Nanobody mutations against a Bacteroidota SMI1/KNR4 family protein

The starting design is a 121-residue nanobody (VHH) that sits against an SMI1/KNR4 family protein from Bacteroidota, using all three CDRs and part of its framework. Structures and binding effects here are model predictions, and experiments might show otherwise.

Target sequence: MLLFNSITDVINYLKTNLDDTDITLNKGASKNQIEAVENAYNIKLPDDIRQFYEFADGFISEEDQFRIIDLNEIITDRRDGNELHFAEYLTYCDMWGLKVEPDDHNRYSITYPYKGDIILTNSFTEFLRRFLTGGVFETGGLYDWRDKIIKLQN

Starting nanobody: QVQLQESGGGLVQPGGSLRLSCAASGRVSEGDRSSWFRQAPGKEREFVATARGGSGFEFYADSVQGRFTVSRDNAKNTVYLQMNSLKPEDTAVYYCAILDVSGGIPPTMYWGQGTQVTVSS

Predicted structure:
């Protein structure tokens, strides 16, 4: 079981273990790219999410057909609802969202659309831990975790 | 277990409109993702739009934003794609897809056989 206390731990894990994964990291995002997404969505990115994108402007997992979406694509595929979707499965057949509180950019939710939006976590580190544990569909991964959260809310 | 049948394709002049339908048979949950993809000759299949049933959630590729509208009628198990202001670049075979996010892990992806849309003078 992976143990991460911060986004720095996730970044260090990826730096050390990338060859043991099916992940291809994009080059880190520039300050201008980060400012562009913040302006497009009228938000300030949470510090941990900003730190991750400065390290890698998203990534692709080929075996899981999963992406953390790069900032330019997040801007260009922007929807009328102004909802920021930062991750996708099977070429946008499923997506995960980010909702940042207007008065504190470090208060945010990772959301999943399911009969209304559900909150999966308030931690991008935890979201990535779940993906790195079981991908999209293996034990401990994103869908296994989602199903447990849905059961607790019912 | 889900079978999908697209209809409504055809030949249309630039600036025209078409409405595609995708009838689903079998079990389809309100939470399942309904998507449209298209494939032009000699090109890779590309994403067009996604809707979740009953939620109002919709997501569109940039190339169709503002011109196409996806919708779903849960009572009829039917997904629609309204295509307005059609351009020659929209010429493709359009495929309906449903991602069954409720039926198990991994989710099952179901595809239709496609319907041809041709935009030509």
């Amino acid at each position: 079981m992976l143990l991460f206390n911060s986004i720095t731990d996730v970044i260090n894990y990826l730096k050390t273990n990338l060859d043991d994964t099916d992940i291809t990291l994009n080059k880190g995002a520039s300050k201008n790219q980060i400012e562009a997404v913040e302006n497009a969505y009228n938000i300030k990115l949470p510090d941990d999410i900003r730190q991750f994108y400065e390290f890698a402007d998203g990534f692709i997992s080929e075996e899981d057909q999963f992406r953390i979406i790069d900032l330019n694509e997040i801007i260009t595929d922007r929807r009328d609802g102004n909802e920021l979707h930062f991750a996708e499965y099977l070429t946008y057949c499923d997506m995960w969202g980010l909702k940042v509180e207007p008065d504190d950019h470090n208060r945010y939710s990772i959301t999943y659309p399911y009969k209304g939006d559900i909150i999966l976590t308030n931690s991008f580190t935890e979201f990535l831990r779940r993906f790195l544990t079981g991908g999209v569909f293996e034990t401990g991964g994103l869908y296994d975790w989602r199903d447990k959260i849905i059961k607790l809310q019912n | 277990q889900v079978q999908l049948q697209e209809s409504g394709g055809g030949l249309v002049q630039p600036g025209g409109s078409l409405r595609l339908s995708c009838a689903a048979s079998g079990r389809v949950s309100e939470g399942d993702r309904s998507s449209w993809f298209r494939q032009a000759p000699g090109k890779e299949r590309e994403f067009v739009a996604t809707a979740r049933g009953g939620s109002g959630f919709e997501f569109y590729a940039d190339s169709v934003q503002g011109r196409f509208t996806v919708s779903r009628d849960n009572a009829k198990n039917t997904v629609y794609l309204q295509m307005n202001s059609l351009k020659p670049e929209d010429t493709a075979v359009y495929y309906c897809a449903i991602l069954d996010v409720s039926g198990g892990i991994p989710p099952t992806m179901y595809w239709g056989q496609g319907t041809q849309v041709t935009v030509s003078s």

Numbering is sequential along each chain, not by an antibody scheme. The binder's framework and CDR2 cover the target's Thr91 and Tyr92, CDR1 reaches target Asp94 and Lys115, and CDR3 extends from target Tyr89 and Cys93 to Phe137, Tyr143 and Arg146. All mutations are in the binder. Each variant is made from and compared with the running best, initially the starting design.

1. Introduced into this binder, R33V is a predicted setback for binding. In CDR1, Arg33 forms a salt bridge with target Asp94 and hydrogen bonds to target Tyr112 and the Pro113 backbone. Valine's short, nonpolar side chain can supply none of these, and the variant has no reliable placement on the target.

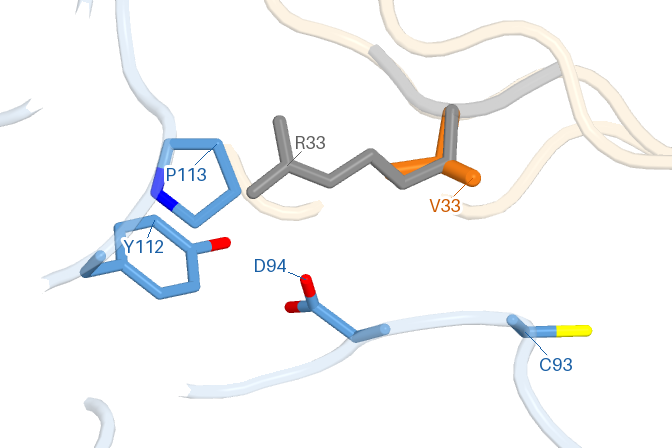
R33V beside target Cys93, Asp94, Tyr112 and Pro113, with the old side chain gray, the new one orange and target residues blue. Throughout, dashed lines are the polar contacts of just the one model drawn; a bond that most other predictions lack is treated as absent in the text.

2. The predicted change in binding for F59T is a decrease. The CDR2 ring of Phe59 rests against target Asp77, Arg79, Tyr92 and Met95. Threonine is probably too small to cover that patch, and the binding mode becomes uncertain.

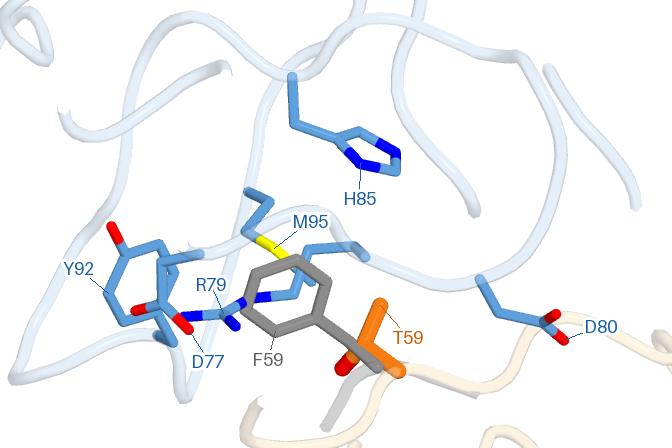
F59T with target Asp77, Arg79, Tyr92 and Met95.

3. With S35F, the binder is expected to bind much less tightly. Ser35 in CDR1 only grazes target Cys93, and with phenylalanine no dependable complex emerges. There may be too little room here for a ring.

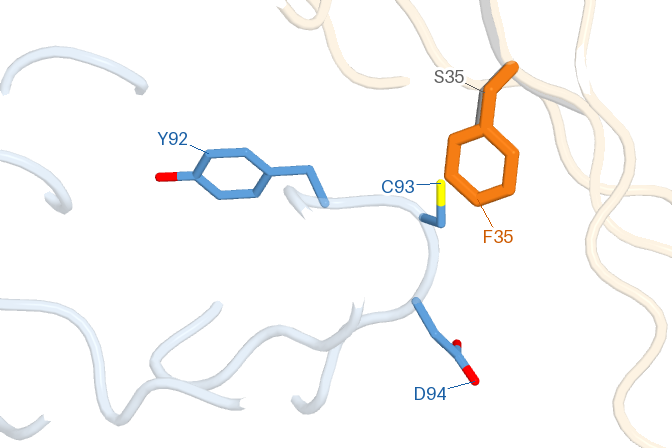
S35F laid onto the earlier design's pose, with target Tyr92, Cys93 and Asp94.

4. L99E sharply lowers predicted affinity. Leu99 in CDR3 lies against target Tyr89 and Cys93, whereas the glutamate variant cannot be placed with confidence. Burying a carboxylate on this largely nonpolar surface, near target Asp94, is likely to be costly.

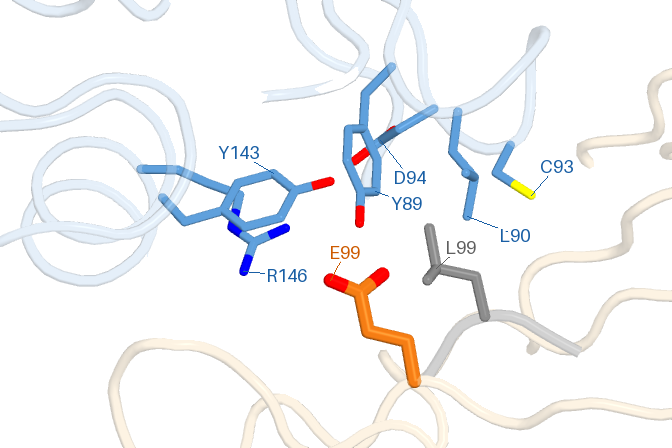
L99E with target Tyr89, Cys93, Asp94 and their neighbors.

5. P106Y is a large loss for modelled binding. Pro106 in CDR3 contacts target Phe137, and the tyrosine variant has no settled position. Proline may hold the loop in shape, or tyrosine may simply be too bulky.

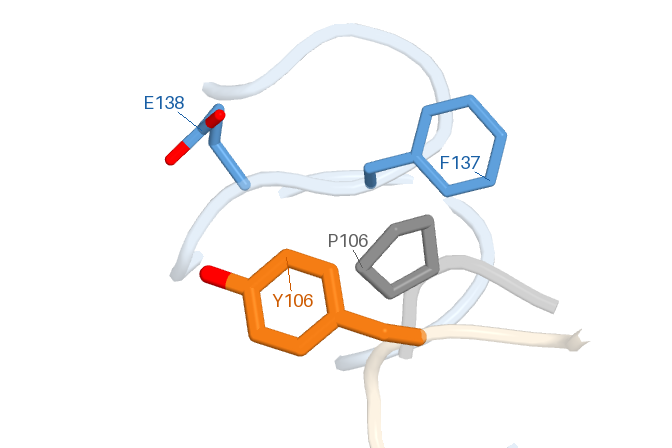
P106Y with target Phe137 and Glu138.

6. In this binder, G31D/E58Y is a large predicted improvement. Gly31 in CDR1 only brushes target Lys115. Asp31 forms a salt bridge with that lysine, hydrogen bonds to its backbone and lies against target Tyr114, while binder Glu30 loses its contact with the lysine. In CDR2, Glu58 skims target Arg79, and Tyr58 skims both Arg79 and Asp80. The new charge pair is a plausible explanation, but neither mutation is tried alone. Both carry into the new running best.

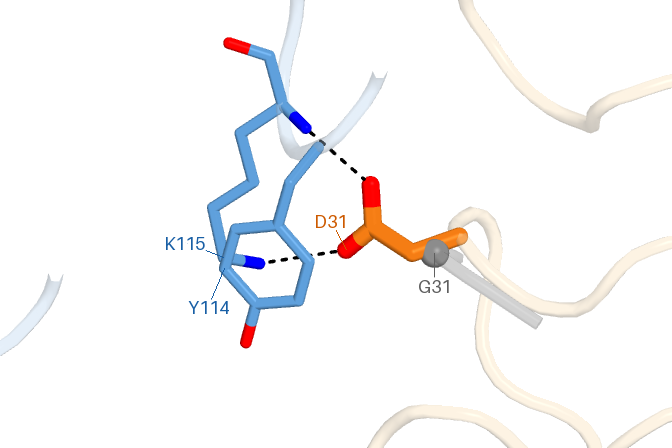
G31D with target Tyr114 and Lys115.

7. For D31S/F57W, the computed change in binding is a decrease. Ser31 still touches target Tyr114 but gives up the interactions with target Lys115. In CDR2, Phe57 by now only grazes target Glu83, whereas Trp57 reaches target Met95. Binder Arg33 also loses its packing against target Pro113. The missing salt bridge may be responsible, though the two effects cannot be separated.

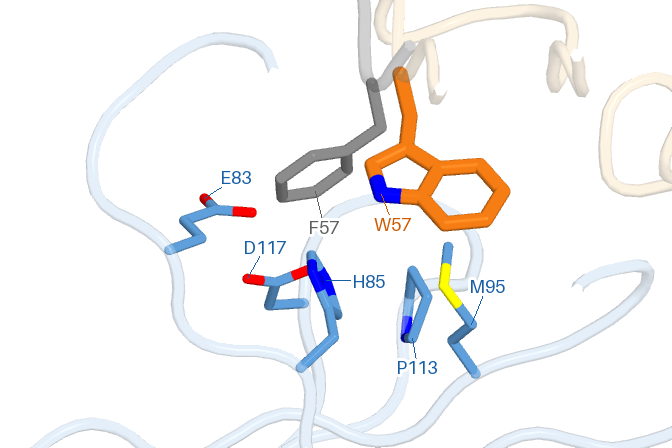
F57W with target Glu83, His85, Met95, Pro113 and Asp117.

8. With V101L, binding is expected to be much weaker. The backbone of Val101 in CDR3 hydrogen bonds to target Arg146. Leucine keeps this bond and adds contact with target Tyr143, but binder Asp31 loses its bond to the target's Lys115 backbone. The longer side chain may shift how the binder sits.

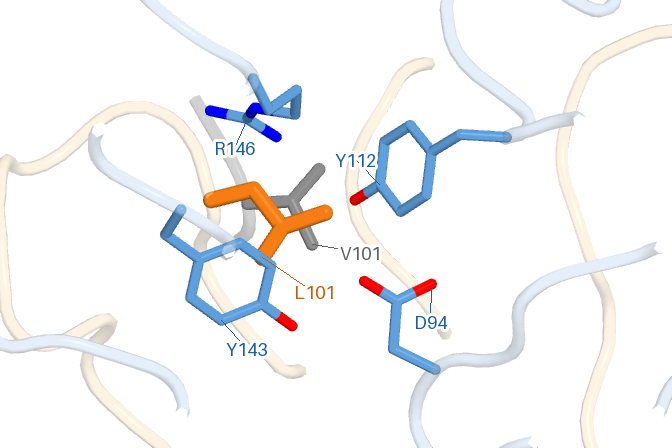
V101L with target Asp94, Tyr112, Tyr143 and Arg146.

9. R33V, now on the G31D/E58Y background, greatly lowers predicted affinity. Arginine's bonds to target Asp94, Tyr112 and Pro113 are again removed, and the placement is again unreliable. The charge pair at binder Asp31 apparently cannot compensate.

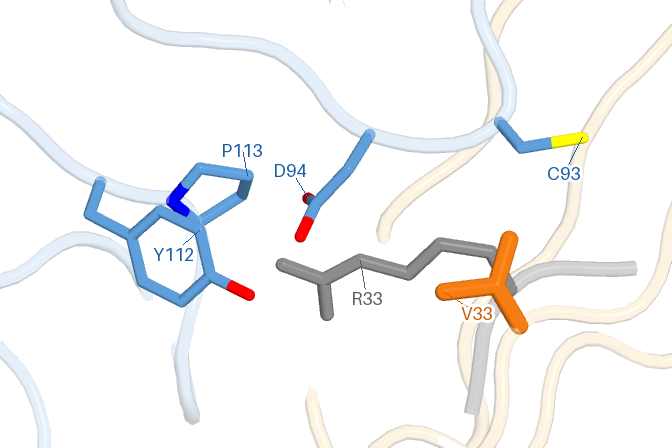
R33V with target Cys93, Asp94, Tyr112 and Pro113.

10. S35N/I105G is a loss for predicted binding. Asn35 meets target Cys93 more fully than serine does. In CDR3, Ile105 lies against target Phe137, Tyr143 and Asp144, and glycine trades that for a backbone hydrogen bond to target Asp147. Binder Thr50 also loses its bond to the target's Tyr92 backbone. Lost nonpolar contact or crowding near Cys93 could each contribute.

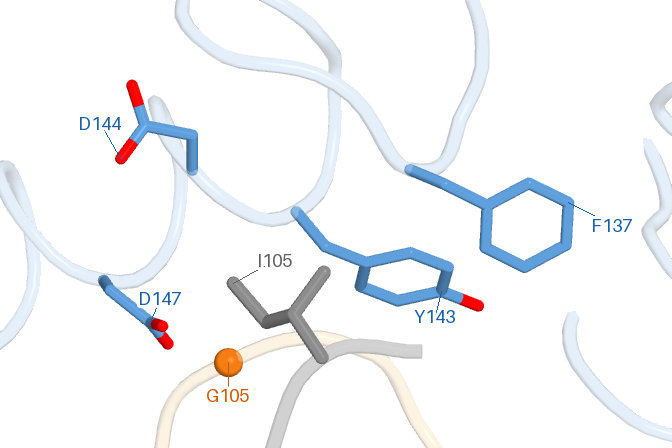
I105G with target Phe137, Tyr143, Asp144 and Asp147.

11. Introduced into the running best, V101W is a large predicted setback. Tryptophan presses against target Tyr143 and Arg146, but the backbone bond to Arg146 disappears. Binder Asp31 switches a hydrogen bond from the target's Lys115 backbone to Tyr114, binder Pro107 moves from target Tyr143 to Phe137, and binder Ile105 leaves target Asp144. The ring seems to fit only by displacing its surroundings.

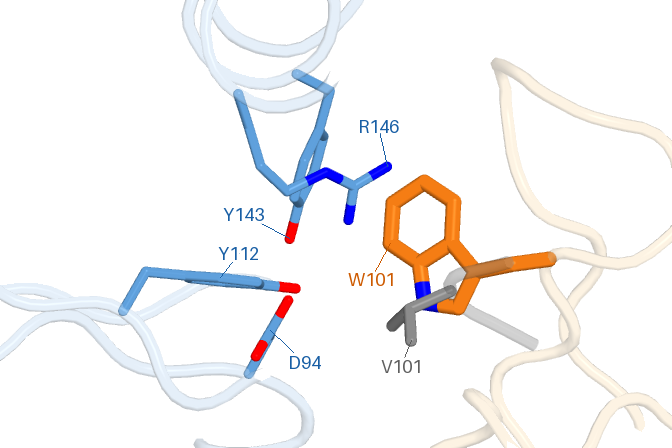
V101W with target Asp94, Tyr112, Tyr143 and Arg146.

12. The modelled change in binding for S35K/F57Y is a large decrease. Ser35 and Phe57 make only glancing contact with target Cys93 and Glu83, respectively, yet the variant has no convincing docked position. A long, charged lysine could crowd the site as phenylalanine seems to, but Tyr57 may share the blame.

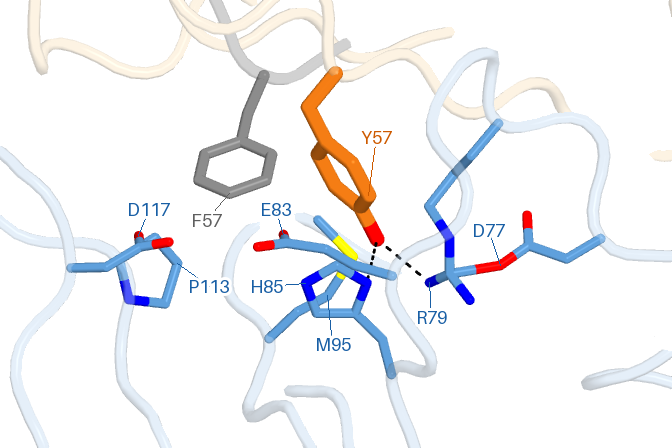
F57Y with target Glu83, His85, Met95 and their neighbors.

13. With V101G, the binder is expected to bind far less tightly. Glycine could in principle keep the backbone bond to target Arg146, but no trustworthy pose results. Since larger residues also fare poorly, valine's compact, branched side chain may be what positions this stretch of CDR3.

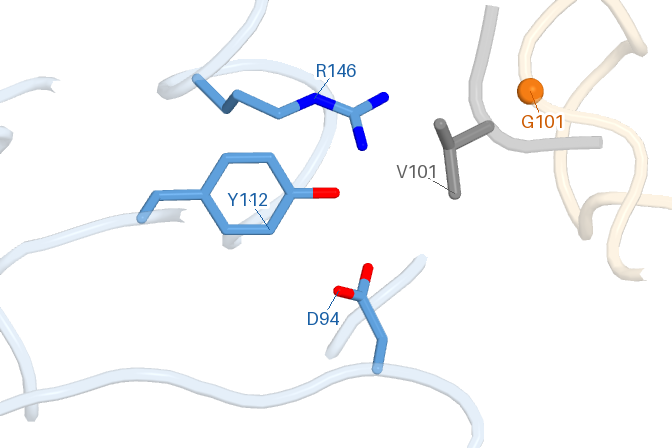
V101G with target Asp94, Tyr112 and Arg146.

14. T50R/F57L sharply lowers computed affinity. Thr50 in CDR2 hydrogen bonds to the target's Tyr92 backbone, while Phe57 has only its light contact with target Glu83. The variant's placement is uncertain. Arginine may be too long for threonine's close approach, although the leucine's effect is not isolated.

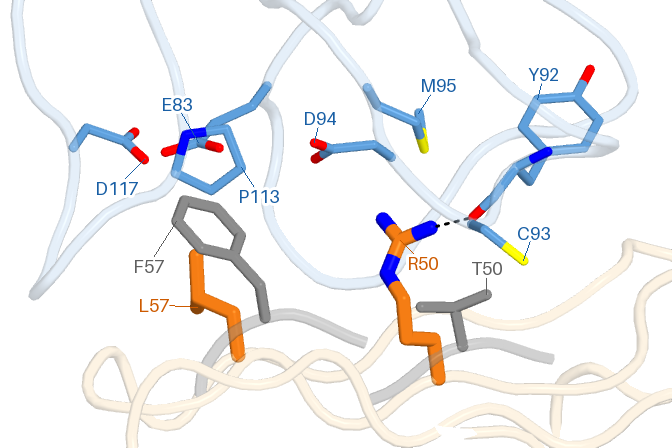
T50R/F57L with target Glu83, Tyr92, Cys93 and their neighbors.

15. F57I/G103V is a gain for predicted binding. Ile57, like phenylalanine, only brushes target Glu83. In CDR3, Gly103 has no steady contact, whereas Val103 nestles against target Tyr114, Ile150 and Asp147. Binder Gly104 gains a backbone bond to target Asp147 and binder Pro107 reaches target Phe137, while binder Ile105 leaves target Phe137, Tyr143 and Asp144. The new nonpolar contact may outweigh that loss, but the credit belongs to the pair. Both mutations join the running best.

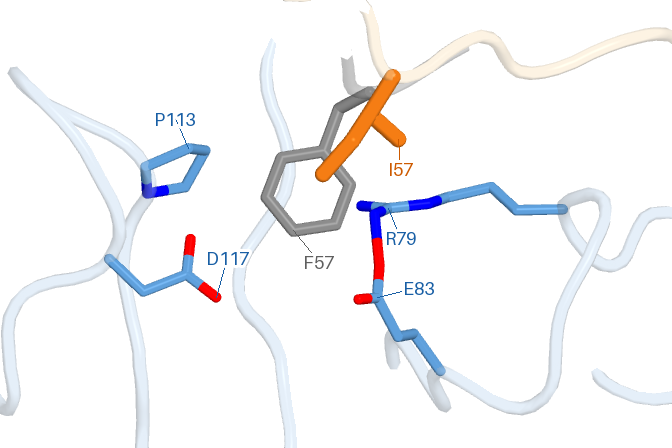
F57I with target Arg79, Glu83, Pro113 and Asp117.

16. In this binder, R52P/V101L is a large predicted setback. Pro52 in CDR2 retains arginine's contact with target Pro113, while Leu101 touches target Tyr143 and loses the backbone bond to target Arg146. Binder Asp31 loses its bond to the target's Lys115 backbone, binder Leu99 leaves target Asp94, and binder Arg33 shifts its packing from target Pro113 to Tyr112. Much of this resembles the earlier disturbance with Leu101.

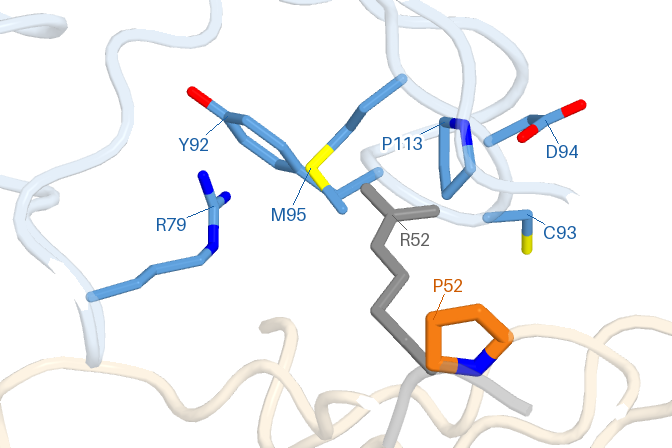
R52P with target Tyr92, Met95, Pro113 and their neighbors.

17. For V101L alone, the predicted change is a large decrease. Leucine again trades the bond to target Arg146 for contact with Tyr143, and binder Asp31, Arg33 and Leu99 suffer the same losses. Binder Ile105 and Pro106 reach target Phe137, apparently without compensating. Leucine is thus enough for a large drop, leaving the effect of R52P unknown.

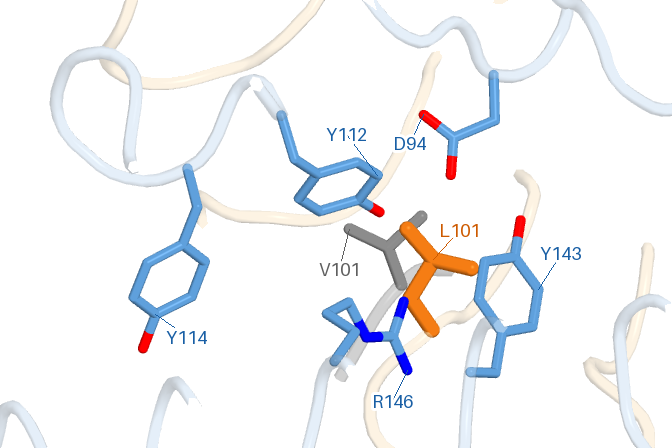
V101L with target Tyr114, Tyr143, Arg146 and their neighbors.

18. With S55D, the binder is expected to bind more tightly. Ser55 in CDR2 has no steady target contact, and Asp55 lies near target Asp117, a like charge that would normally repel it. However, binder Arg52 gains a salt bridge with Asp117. The new aspartate may help orient that arginine, though its own contacts do not explain the gain. The mutation is kept.

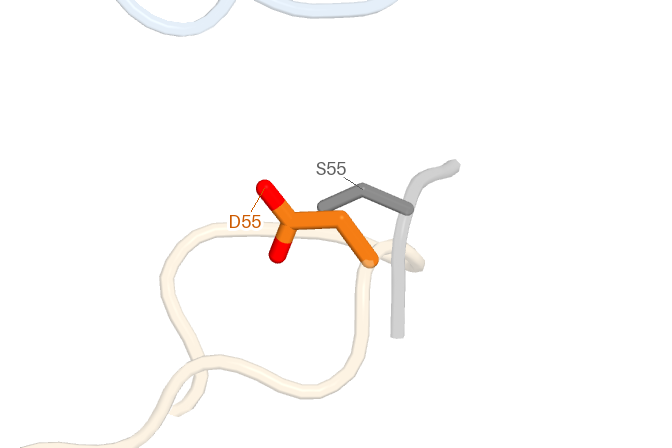
S55D, with no target residue close enough to be drawn.

The overall best design is G31D/S55D/F57I/E58Y/G103V. It has a confidently modelled interface and is predicted to bind far better than the start.

Final nanobody: QVQLQESGGGLVQPGGSLRLSCAASGRVSEDDRSSWFRQAPGKEREFVATARGGDGIYFYADSVQGRFTVSRDNAKNTVYLQMNSLKPEDTAVYYCAILDVSVGIPPTMYWGQGTQVTVSS

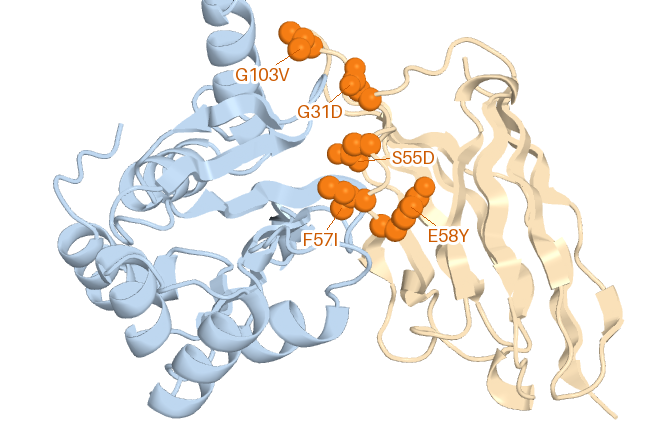
The final complex, with the target pale blue, the binder pale orange and side chains that differ from the start as orange spheres.

Against this target, the predictions favor a largely nonpolar center around target Thr91, Tyr92, Cys93 and Met95. The binder covers it with framework Phe37 and Phe47, an aromatic ring at 59, and hydrophobic Leu99 and Met109. Small Ser35 and hydrogen-bonding Thr50 fit alongside.

Around that center, the predictions favor complementary charges: binder Arg33 for target Asp94, binder Asp31 for target Lys115, and binder Arg52, accompanied by Asp55, for target Asp117. In CDR3 they favor Val101, with its backbone bond to target Arg146, and Pro106. Val103 adds nonpolar contact with target Tyr114 and Ile150, although it, like Asp31, Ile57 and Tyr58, enters only as part of a pair.

The changes to avoid, by these predictions, are short nonpolar replacements for binder Arg33, loss of the ring at 59, bulk at 35, an acid at 99, tyrosine at 106, and either a larger residue or glycine at 101. Added contact is a poor guide when it comes at the expense of existing hydrogen bonds.